# Designing a nanobody against an HD-GYP domain protein

The target is an HD-GYP domain-containing protein from Chloroflexota.

Target sequence: MDTEFPATFDAMLANLTHALDGRDGSGANHGANVAELTVHLARALGIPESELIHYERGARLHDIGKVRVPETILLKPGSLTDQEFQIVRRHTTFGFEMLAPIELLRVAADIALAHHEHWDGSGYPRGLRGEAIPLPARVFAVVDVWDAVTSDRPYRGRWTRARAMEHIRALAGTQFDPKITRVFLEIIPDHFAME

Starting nanobody, numbered sequentially rather than by an antibody scheme: QVQLQESGGGSVQAGGSLRLSCVASGSPLSKYVNDWYRQAPGKQRELVAGILIKGSLTYGDFVKGRFTISRDNAKNTVYLQMDSLKPEDTAVYYCAAGLIGPYGIDGYYWGHGTQVTVSS

Co-folded model of the target and the binder:
């Protein structure tokens, strides 16, 4: 299972995610940054050590489905139309289709499919609510938003950490699982003290 | 989709005031993080002021109490009152509405910008 082909398999995943990182304008280290923080959060939530590799892989691969989204939409300056947003949203289902056949990546497939579901049922692609959302996807969702707002983007400077924490706190119970959000906010100062 | 249009920019002497407006159409601004960003030539866009989803206000450190952000939900409009303006406030000011998590630059919807010029 997670002990089979560990170094070779993870090296192949790293190469694949490196190729992906260049497509959407995110930083070259996005996959690594979200993977590290996702594992830290999962551990703080009491996820067994033997399962953390699956959270790490899922975080690295959450956006793999973007290889099937046209670059003209992915890199479009300015606002997307509703039709263009529908196309972008399909990266979740495309990612699931790519990962689900691979036994070692079933948790990663869940993350790819569900990482835009919202705790209150207002997310996509399925509109899952609460604990119907796979736990790994609920964990990753908080990290994904944190990284998005604390990173520089081509058209926007990064937020301060204080602003990012306030934003995430405000979304507990709507976008995010409230228990996971509380734990995230408790660990994030220590995480940056170690960096 | 939400569309944003800024107005109220212009030229003013140092110490003066301007009020920027951002009218939204297509969706209520209350569904979004509502921000004003500014960009001077050769610089990155920086956050000036924002209203988070639950109404909490944030300001860039350089603001130092000189600017006030507010929202009128009935008019679907966000305002930036800028007082005690300084020459270093000269920039294009952009209204933004953010849904964080969607892909590409589409985590934010942006207006076209309005120029603010402060002469000494």
């Amino acid at each position: 299972m997670d002990t089979e082909f560990p170094a070779t398999f993870d090296a192949m995943l790293a190469n694949l995610t490196h190729a992906l990182d260049g497509r959407d304008g995110s930083g070259a280290n996005h996959g690594a940054n979200v993977a590290e923080l996702t594992v830290h959060l999962a551990r703080a939530l009491g996820i067994p050590e033997s399962e953390l590799i699956h959270y790490e892989r899922g975080a690295r691969l959450h956006d793999i489905g973007k290889v099937r989204v046209p670059e003209t939409i992915l890199l479009k300056p300015g606002s997307l139309t509703d039709q263009e947003f529908q196309i972008v949203r399909r990266h979740t289902t495309f990612g699931f289709e790519m990962l689900a056949p691979i036994e070692l990546l079933r948790v990663a497939a869940d993350i790819a499919l569900a990482h835009h579901e919202h705790w209150d049922g207002s997310g996509y692609p399925r509109g899952l609510r609460g604990e119907a959302i796979p736990l790994p996807a609920r964990v990753f969702a908080v990290v994904d938003v944190w990284d998005a707002v604390t990173s520089d983007r081509p058209y926007r400077g990064r937020w301060t950490r204080a602003r990012a924490m306030e934003h995430i706190r405000a979304l507990a119970g709507t976008q995010f699982d409230p228990k996971i959000t509380r734990v995230f906010l408790e660990i994030i100062p220590d995480h940056f003290a170690m960096e | 989709q939400v569309q944003l249009q800024e107005s109220g920019g212009g030229s003013v002497q140092a110490g003066g005031s301007l009020r920027l407006s951002c009218v939204a159409s297509g969706s209520p601004l209350s569904k979004y993080v509502n921000d004003w960003y500014r960009q001077a030539p050769g610089k990155q866009r920086e956050l000036v002021a924002g209203i988070l989803i639950k109404g909490s206000l944030t300001y860039g450190d350089f603001v130092k109490g000189r600017f006030t952000i507010s929202r009128d939900n009935a008019k679907n409009t966000v305002y930036l009152q800028m007082d005690s303006l300084k020459p270093e406030d000269t920039a294009v000011y952009y209204c933004a509405a953010g849904l964080i998590g969607p892909y590409g630059i589409d985590g934010y919807y942006w207006g076209h910008g309005t120029q603010v010029t402060v002469s000494s």

Every structure and outcome here is a computed prediction, not an experimental result.

## CDR3 and its surroundings

The first mutant changes the binder's serine 56 to valine and glycine 107 to arginine. Judged against the starting template, the pair makes little difference to predicted binding. In CDR2, Val56 gives up a hydrogen bond to target Glu166, while in CDR3, Arg107 newly reaches target Phe85. The effects may cancel, or both may be small. The template, meaning the best design so far, stays.

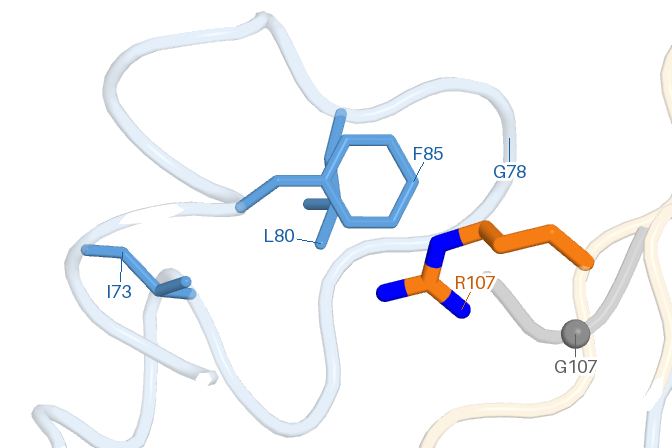
Glycine 107 to arginine near target Leu80 and Phe85, with the old residue gray, the new orange and the target blue. Here and below, any dashes link polar atoms that lie close in one sampled model; the text goes by what most predictions agree on, which may be fewer bonds.

When tyrosine 103 to arginine is modeled, the complex is destabilized. Binder Tyr103 rests against target Val88, whereas the mutant cannot be placed reliably. A flexible, charged side chain is probably a poor partner for that nonpolar spot.

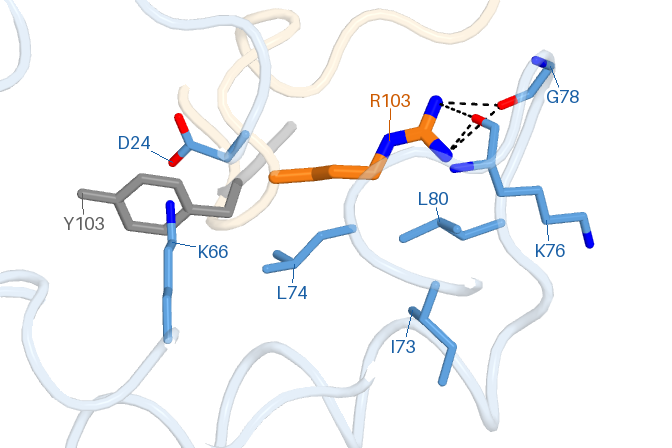
Tyrosine 103 to arginine, with target Lys66, Ile73 and Leu74.

With valine 33 to methionine and isoleucine 100 to leucine, predicted engagement fades sharply. In the template, Val33 of CDR1 meets target Trp159, and Ile100 meets target Val149 and His167. The mutant has no dependable pose. Both changes remain hydrophobic, so shape is the likelier problem.

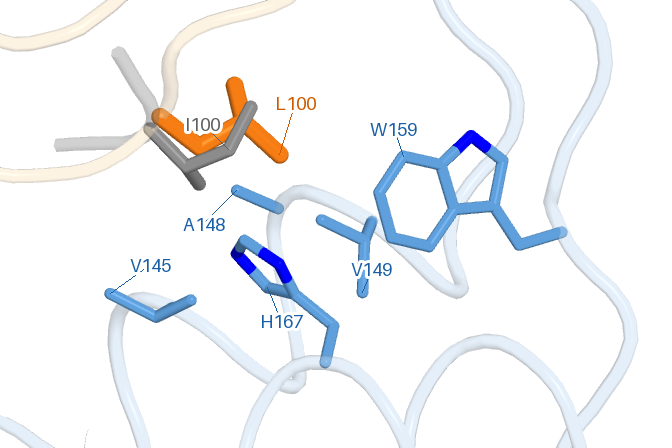
Isoleucine 100 to leucine, with target Val149, Trp159 and His167.

Predicted affinity after isoleucine 100 to leucine and isoleucine 105 to methionine stands about level with the template's. Binder Leu100 lies against target Val149 and Trp159, while position 105 leaves target Lys76 for Arg153, Tyr155 and Arg156. This points to binder Met33 as the previous mutant's trouble, although Met105 could be masking a cost of leucine.

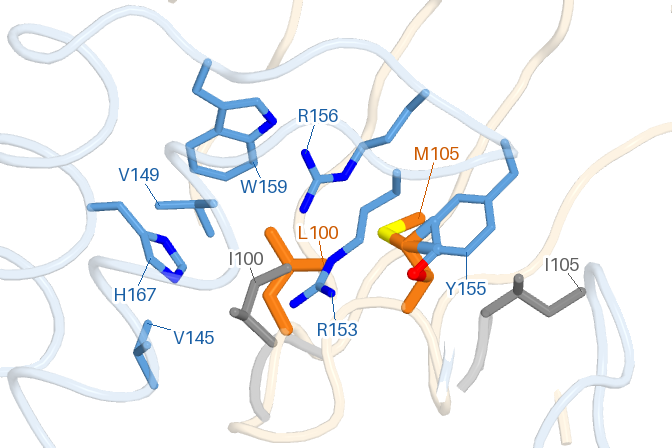
Isoleucine 100 to leucine and isoleucine 105 to methionine, with target Val149, Tyr155 and Arg156.

The computed binding call for threonine 58 to valine is a large loss. Binder Thr58 touches and hydrogen-bonds to target Arg163, and the mutant's placement is uncertain. Valine is nearly the same shape but has a methyl in place of the hydroxyl, which suggests that the hydrogen bond matters.

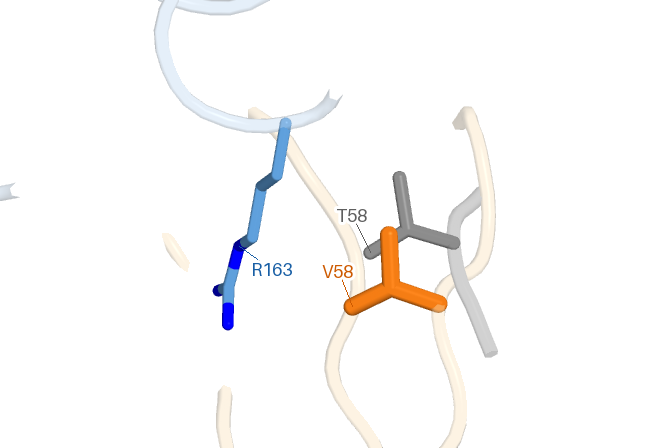
Threonine 58 to valine beside target Arg163.

Judged against the template, proline 102 to serine improves predicted binding. The proline only grazes target Phe85 and His116. Now the backbone of binder Ser102 hydrogen-bonds to target Tyr124, and that of binder Gly104 to target Lys66, although binder Lys54 loses its bond to target Ala170. Removing proline's ring plausibly frees the loop to present its backbone. This mutant becomes the template.

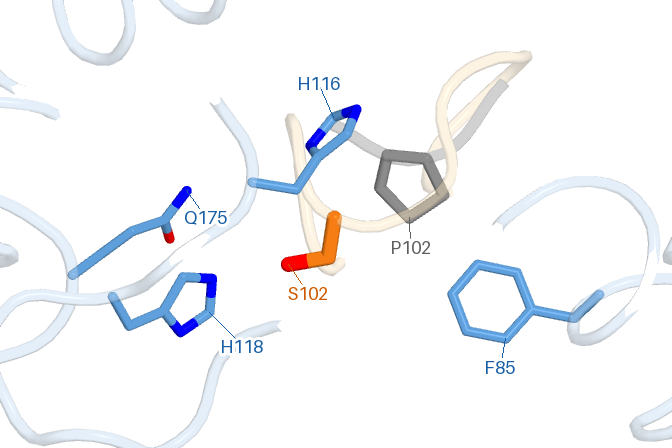
Proline 102 to serine, with target Phe85, His116 and His118.

## The target helix around Arg163

When leucine 52 to arginine is modeled, the complex is strongly destabilized. Binder Leu52 nestles among target Trp159, Arg163, Glu166 and His167, and no convincing arrangement emerges for its replacement. Arginine probably crowds this site and brings positive charge too near the target's own arginine.

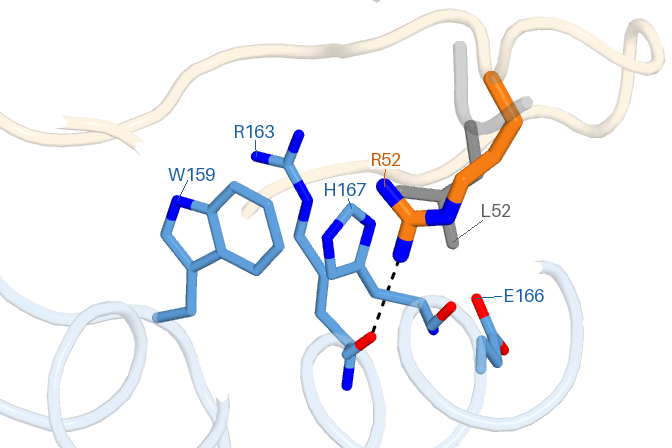
Leucine 52 to arginine among target Trp159, Arg163, Glu166 and His167.

With lysine 54 to glycine, engagement is expected to remain steady. The binder's contact with target Ala170 dwindles, and its Asp106 loses a salt bridge to target Arg156. Neither interaction seems essential, but the change is not kept.

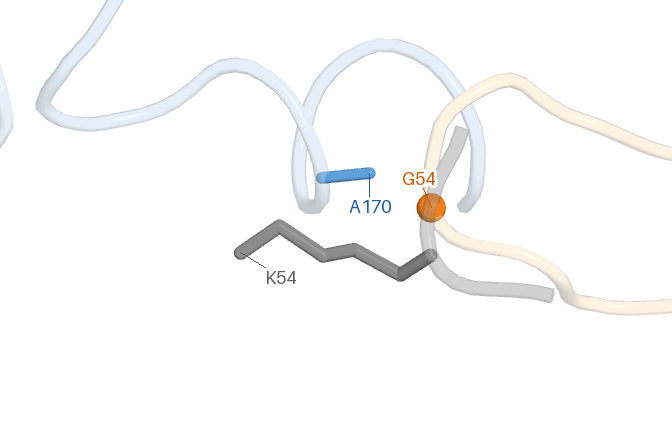
Lysine 54 to glycine beside target Ala170.

Predicted affinity after aspartate 35 to tyrosine and aspartate 106 to threonine stands far below the template's. The changes remove two salt bridges, to target Arg163 and Arg156 respectively, and leave the pose unresolved. Since the previous mutant tolerates losing the second bridge, suspicion falls on binder position 35, though it is not tested alone.

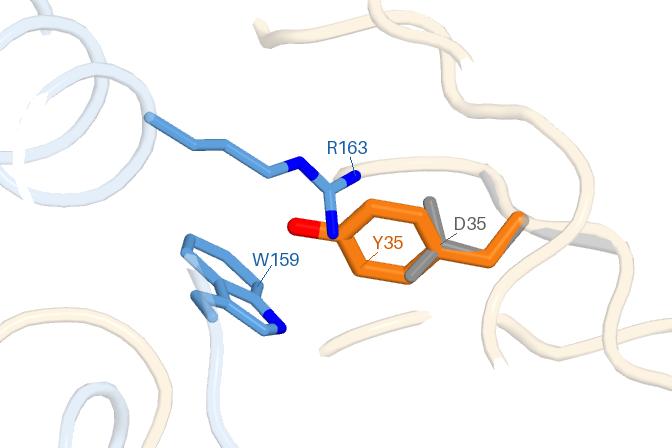
Aspartate 35 to tyrosine, laid onto the template's pose, with target Trp159 and Arg163.

## CDR3 and the surface around target Phe85

The computed binding call for tyrosine 109 to lysine is no real change. The tyrosine only brushes target Ser79 and Leu80, whereas lysine lies against target Ser79 and Phe85, and binder Gln1 gains a hydrogen bond to the target's Leu80 backbone. The contacts do not explain why this brings no benefit.

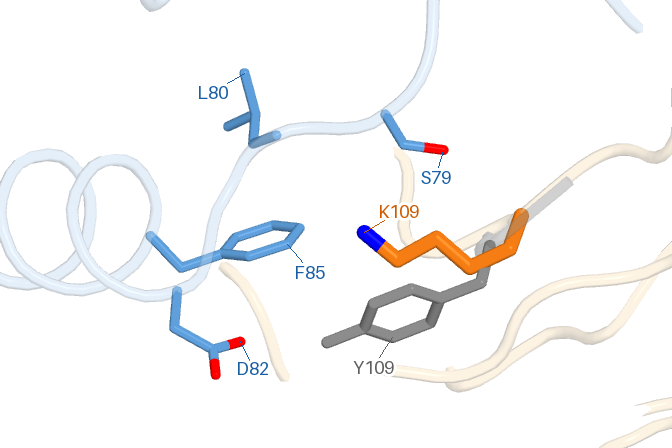
Tyrosine 109 to lysine, with target Ser79, Leu80 and Phe85.

Judged against the template, serine 102 to threonine, tyrosine 103 to histidine and tyrosine 108 to alanine together leave predicted binding about the same. The loop loses backbone bonds to target Tyr124 and Lys66, and His103 makes only glancing contacts where tyrosine lay on target Phe85. Binder Ala108 abandons target Arg156 and Trp159. Framework Arg45 now leans on target Arg156, but that hardly accounts for such tolerance.

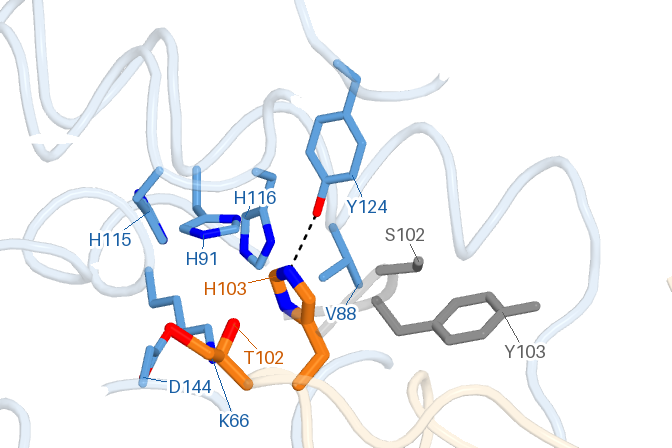
Serine 102 to threonine and tyrosine 103 to histidine near target Lys66 and Tyr124, with the template laid onto the new pose.

When glycine 101 to asparagine, serine 102 to leucine and tyrosine 108 to glutamine are modeled, the complex is greatly destabilized. These positions lose their hydrogen bonds to target His116, Tyr124 and Trp159, respectively. The previous mutant withstands the latter two losses, so added bulk at binder position 101 or 102 is a plausible cause.

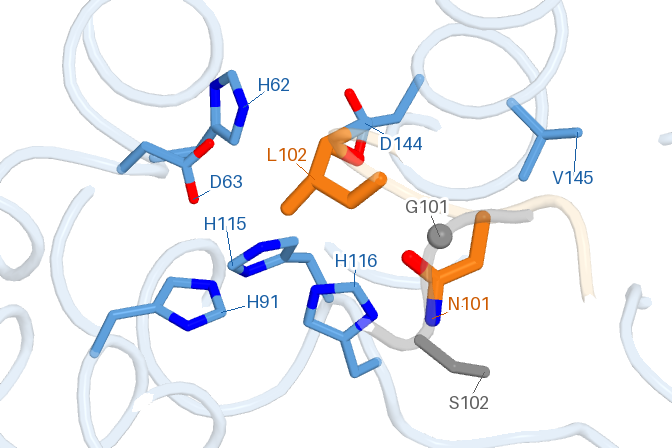
Glycine 101 to asparagine and serine 102 to leucine near target His116 and Asp144, with the template laid onto the new pose.

With isoleucine 100 to tryptophan and serine 102 to aspartate, predicted engagement intensifies. Where isoleucine meets only target Val149, the broad indole ring also covers Val145, Trp159 and His167. Binder Asp102 trades the bond to target Tyr124 for contact with target Phe85 and a salt bridge to Arg89. Together these gains appear to outweigh lost backbone bonds at binder Gly101 and Gly104. Both changes enter the template.

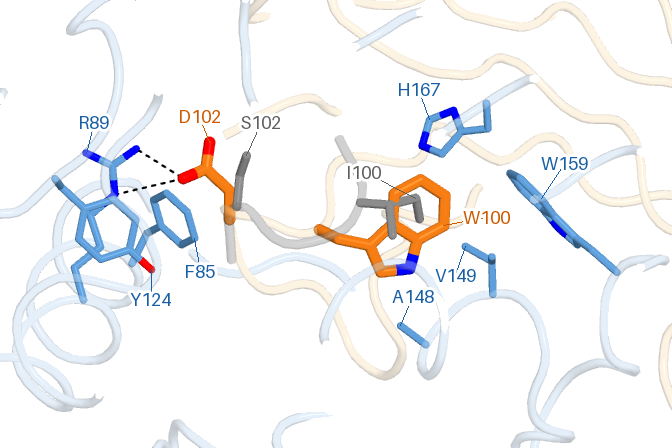
Isoleucine 100 to tryptophan and serine 102 to aspartate, with target Arg89, Val149, Trp159 and His167.

## The patch around target Trp159

Predicted affinity after leucine 52 to phenylalanine, isoleucine 53 to histidine and threonine 58 to isoleucine stands far below the template's, with no trustworthy pose. Binder Ile53 only skims target His167 and Leu171, but the other changes disturb the packing against target Trp159 and remove the hydroxyl that bonds to target Arg163. Either could be responsible, given the single changes at those positions.

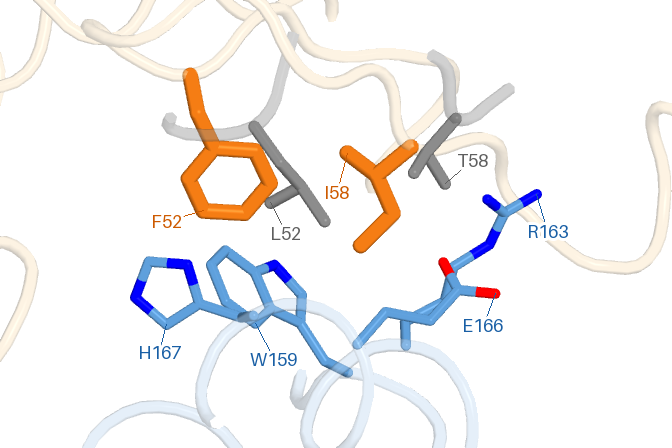
Leucine 52 to phenylalanine and threonine 58 to isoleucine, with target Trp159 and Arg163.

The computed binding call for valine 33 to isoleucine, aspartate 35 to glutamate and tyrosine 108 to threonine is a large loss. In the template, Val33 and Tyr108 meet target Trp159 and Asp35 pairs with target Arg163, while the mutant finds no reliable fit. An earlier mutant does without that tyrosine, so even one extra carbon at position 33 or 35 may be too much.

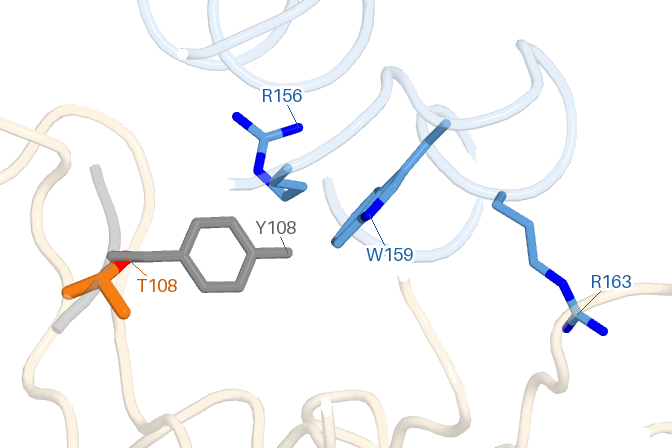
Tyrosine 108 to threonine, with target Arg156, Trp159 and Arg163.

## The CDR2 edge and the CDR3 tip

Judged against the template, serine 56 to threonine, tyrosine 103 to asparagine and aspartate 106 to glutamate greatly diminish predicted binding. Binder Thr56 loses the hydrogen bond to target Glu166. Binder Asn103 keeps target Phe85 but releases Lys66, Val88 and His91. Binder Glu106 preserves the bridge to target Arg156, yet contacts with target Arg153 and Tyr155 disappear. Several small losses may be adding up.

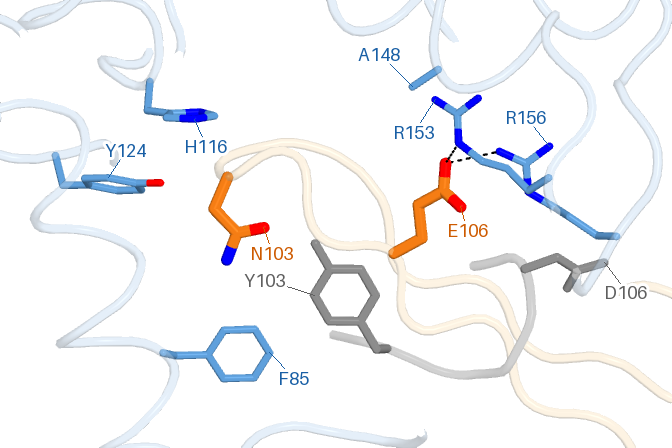
Tyrosine 103 to asparagine and aspartate 106 to glutamate near target Phe85 and Arg156, with the template laid onto the new pose.

When serine 56 to histidine and tryptophan 100 to valine are modeled, the stability of the complex is essentially unaffected. Binder His56 touches target Glu166 without the hydrogen bond, and Val100 reaches just target His167 and Leu171. The pose shifts, and new hydrogen bonds to target Ala170 and Gln175 may make up for the smaller side chain. The template keeps Ser56 and Trp100.

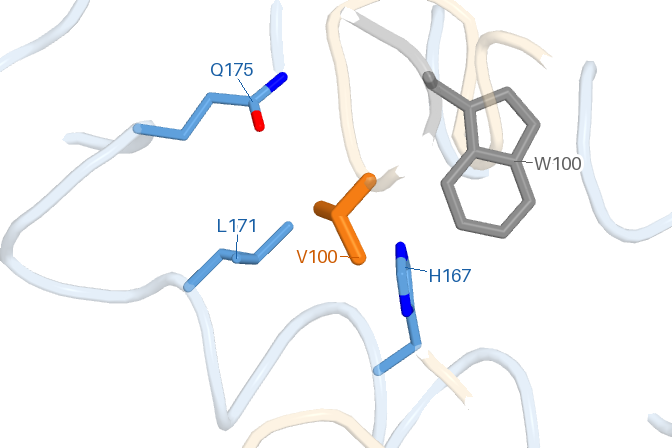
Tryptophan 100 to valine near target His167, Leu171 and Gln175, with the template laid onto the new pose.

With aspartate 102 to serine, tyrosine 103 to serine and isoleucine 105 to leucine, predicted engagement intensifies. Binder position 105 moves from target Pro77 and Tyr155 into a hydrophobic cluster of target Leu74, Leu80 and Val88. The salt bridge to target Arg89 goes, and binder Ser103 retains only target Phe85. However, the backbone of binder Gly101 now bonds to target His116 and His118, and that of binder Gly104 to target Lys66. The loop appears to reseat as a unit, and all three changes are kept.

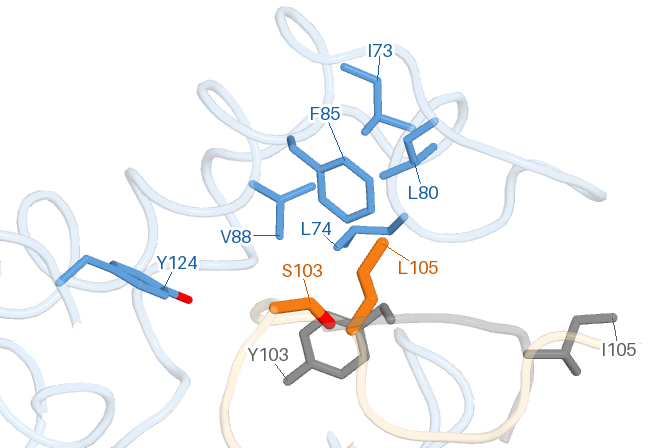
Tyrosine 103 to serine and isoleucine 105 to leucine near target Leu74, Leu80 and Val88, with the previous template laid onto the new pose.

## The whole interface

This mutant is the best design overall and is predicted to bind far better than the start, from which it differs by Trp100, Ser102, Ser103 and Leu105.

Final sequence: QVQLQESGGGSVQAGGSLRLSCVASGSPLSKYVNDWYRQAPGKQRELVAGILIKGSLTYGDFVKGRFTISRDNAKNTVYLQMDSLKPEDTAVYYCAAGLWGSSGLDGYYWGHGTQVTVSS

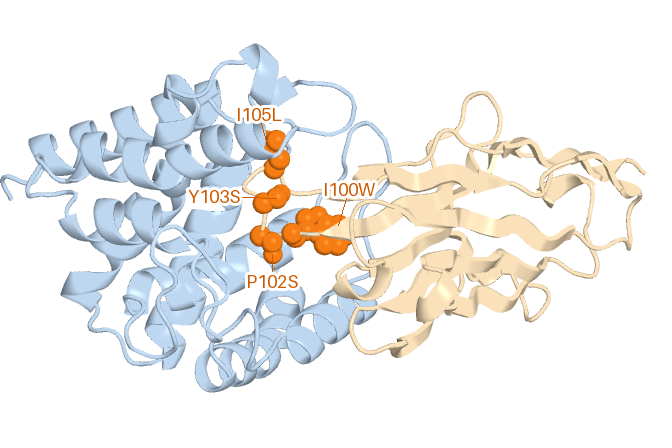
The final complex, with the target pale blue, the binder pale orange and side chains that differ from the start as orange spheres.

The predictions favor a closely fitted patch against target Trp159 and Arg163. On the binder, this means a small hydrophobic Val33, a short acidic Asp35, an aliphatic Leu52 and the hydroxyl of Thr58. Every mutant that alters these positions fares much worse, although only 52 and 58 are tested alone. Avoid adding bulk or positive charge here, or removing the polar partners of target Arg163.

In CDR3, the predictions favor hydrophobic side chains flanking a compact turn: Trp100 against target Val149, Trp159 and His167, and Leu105 against target Leu74, Leu80 and Val88, each introduced alongside other changes. Between them, binder Gly101 and Gly104 offer backbone hydrogen bonds, and serine is preferred to proline at 102. Arginine at 103 is disfavored, as, less certainly, is enlarging 101 and 102 together. Binder positions 54 and 109 appear more forgiving.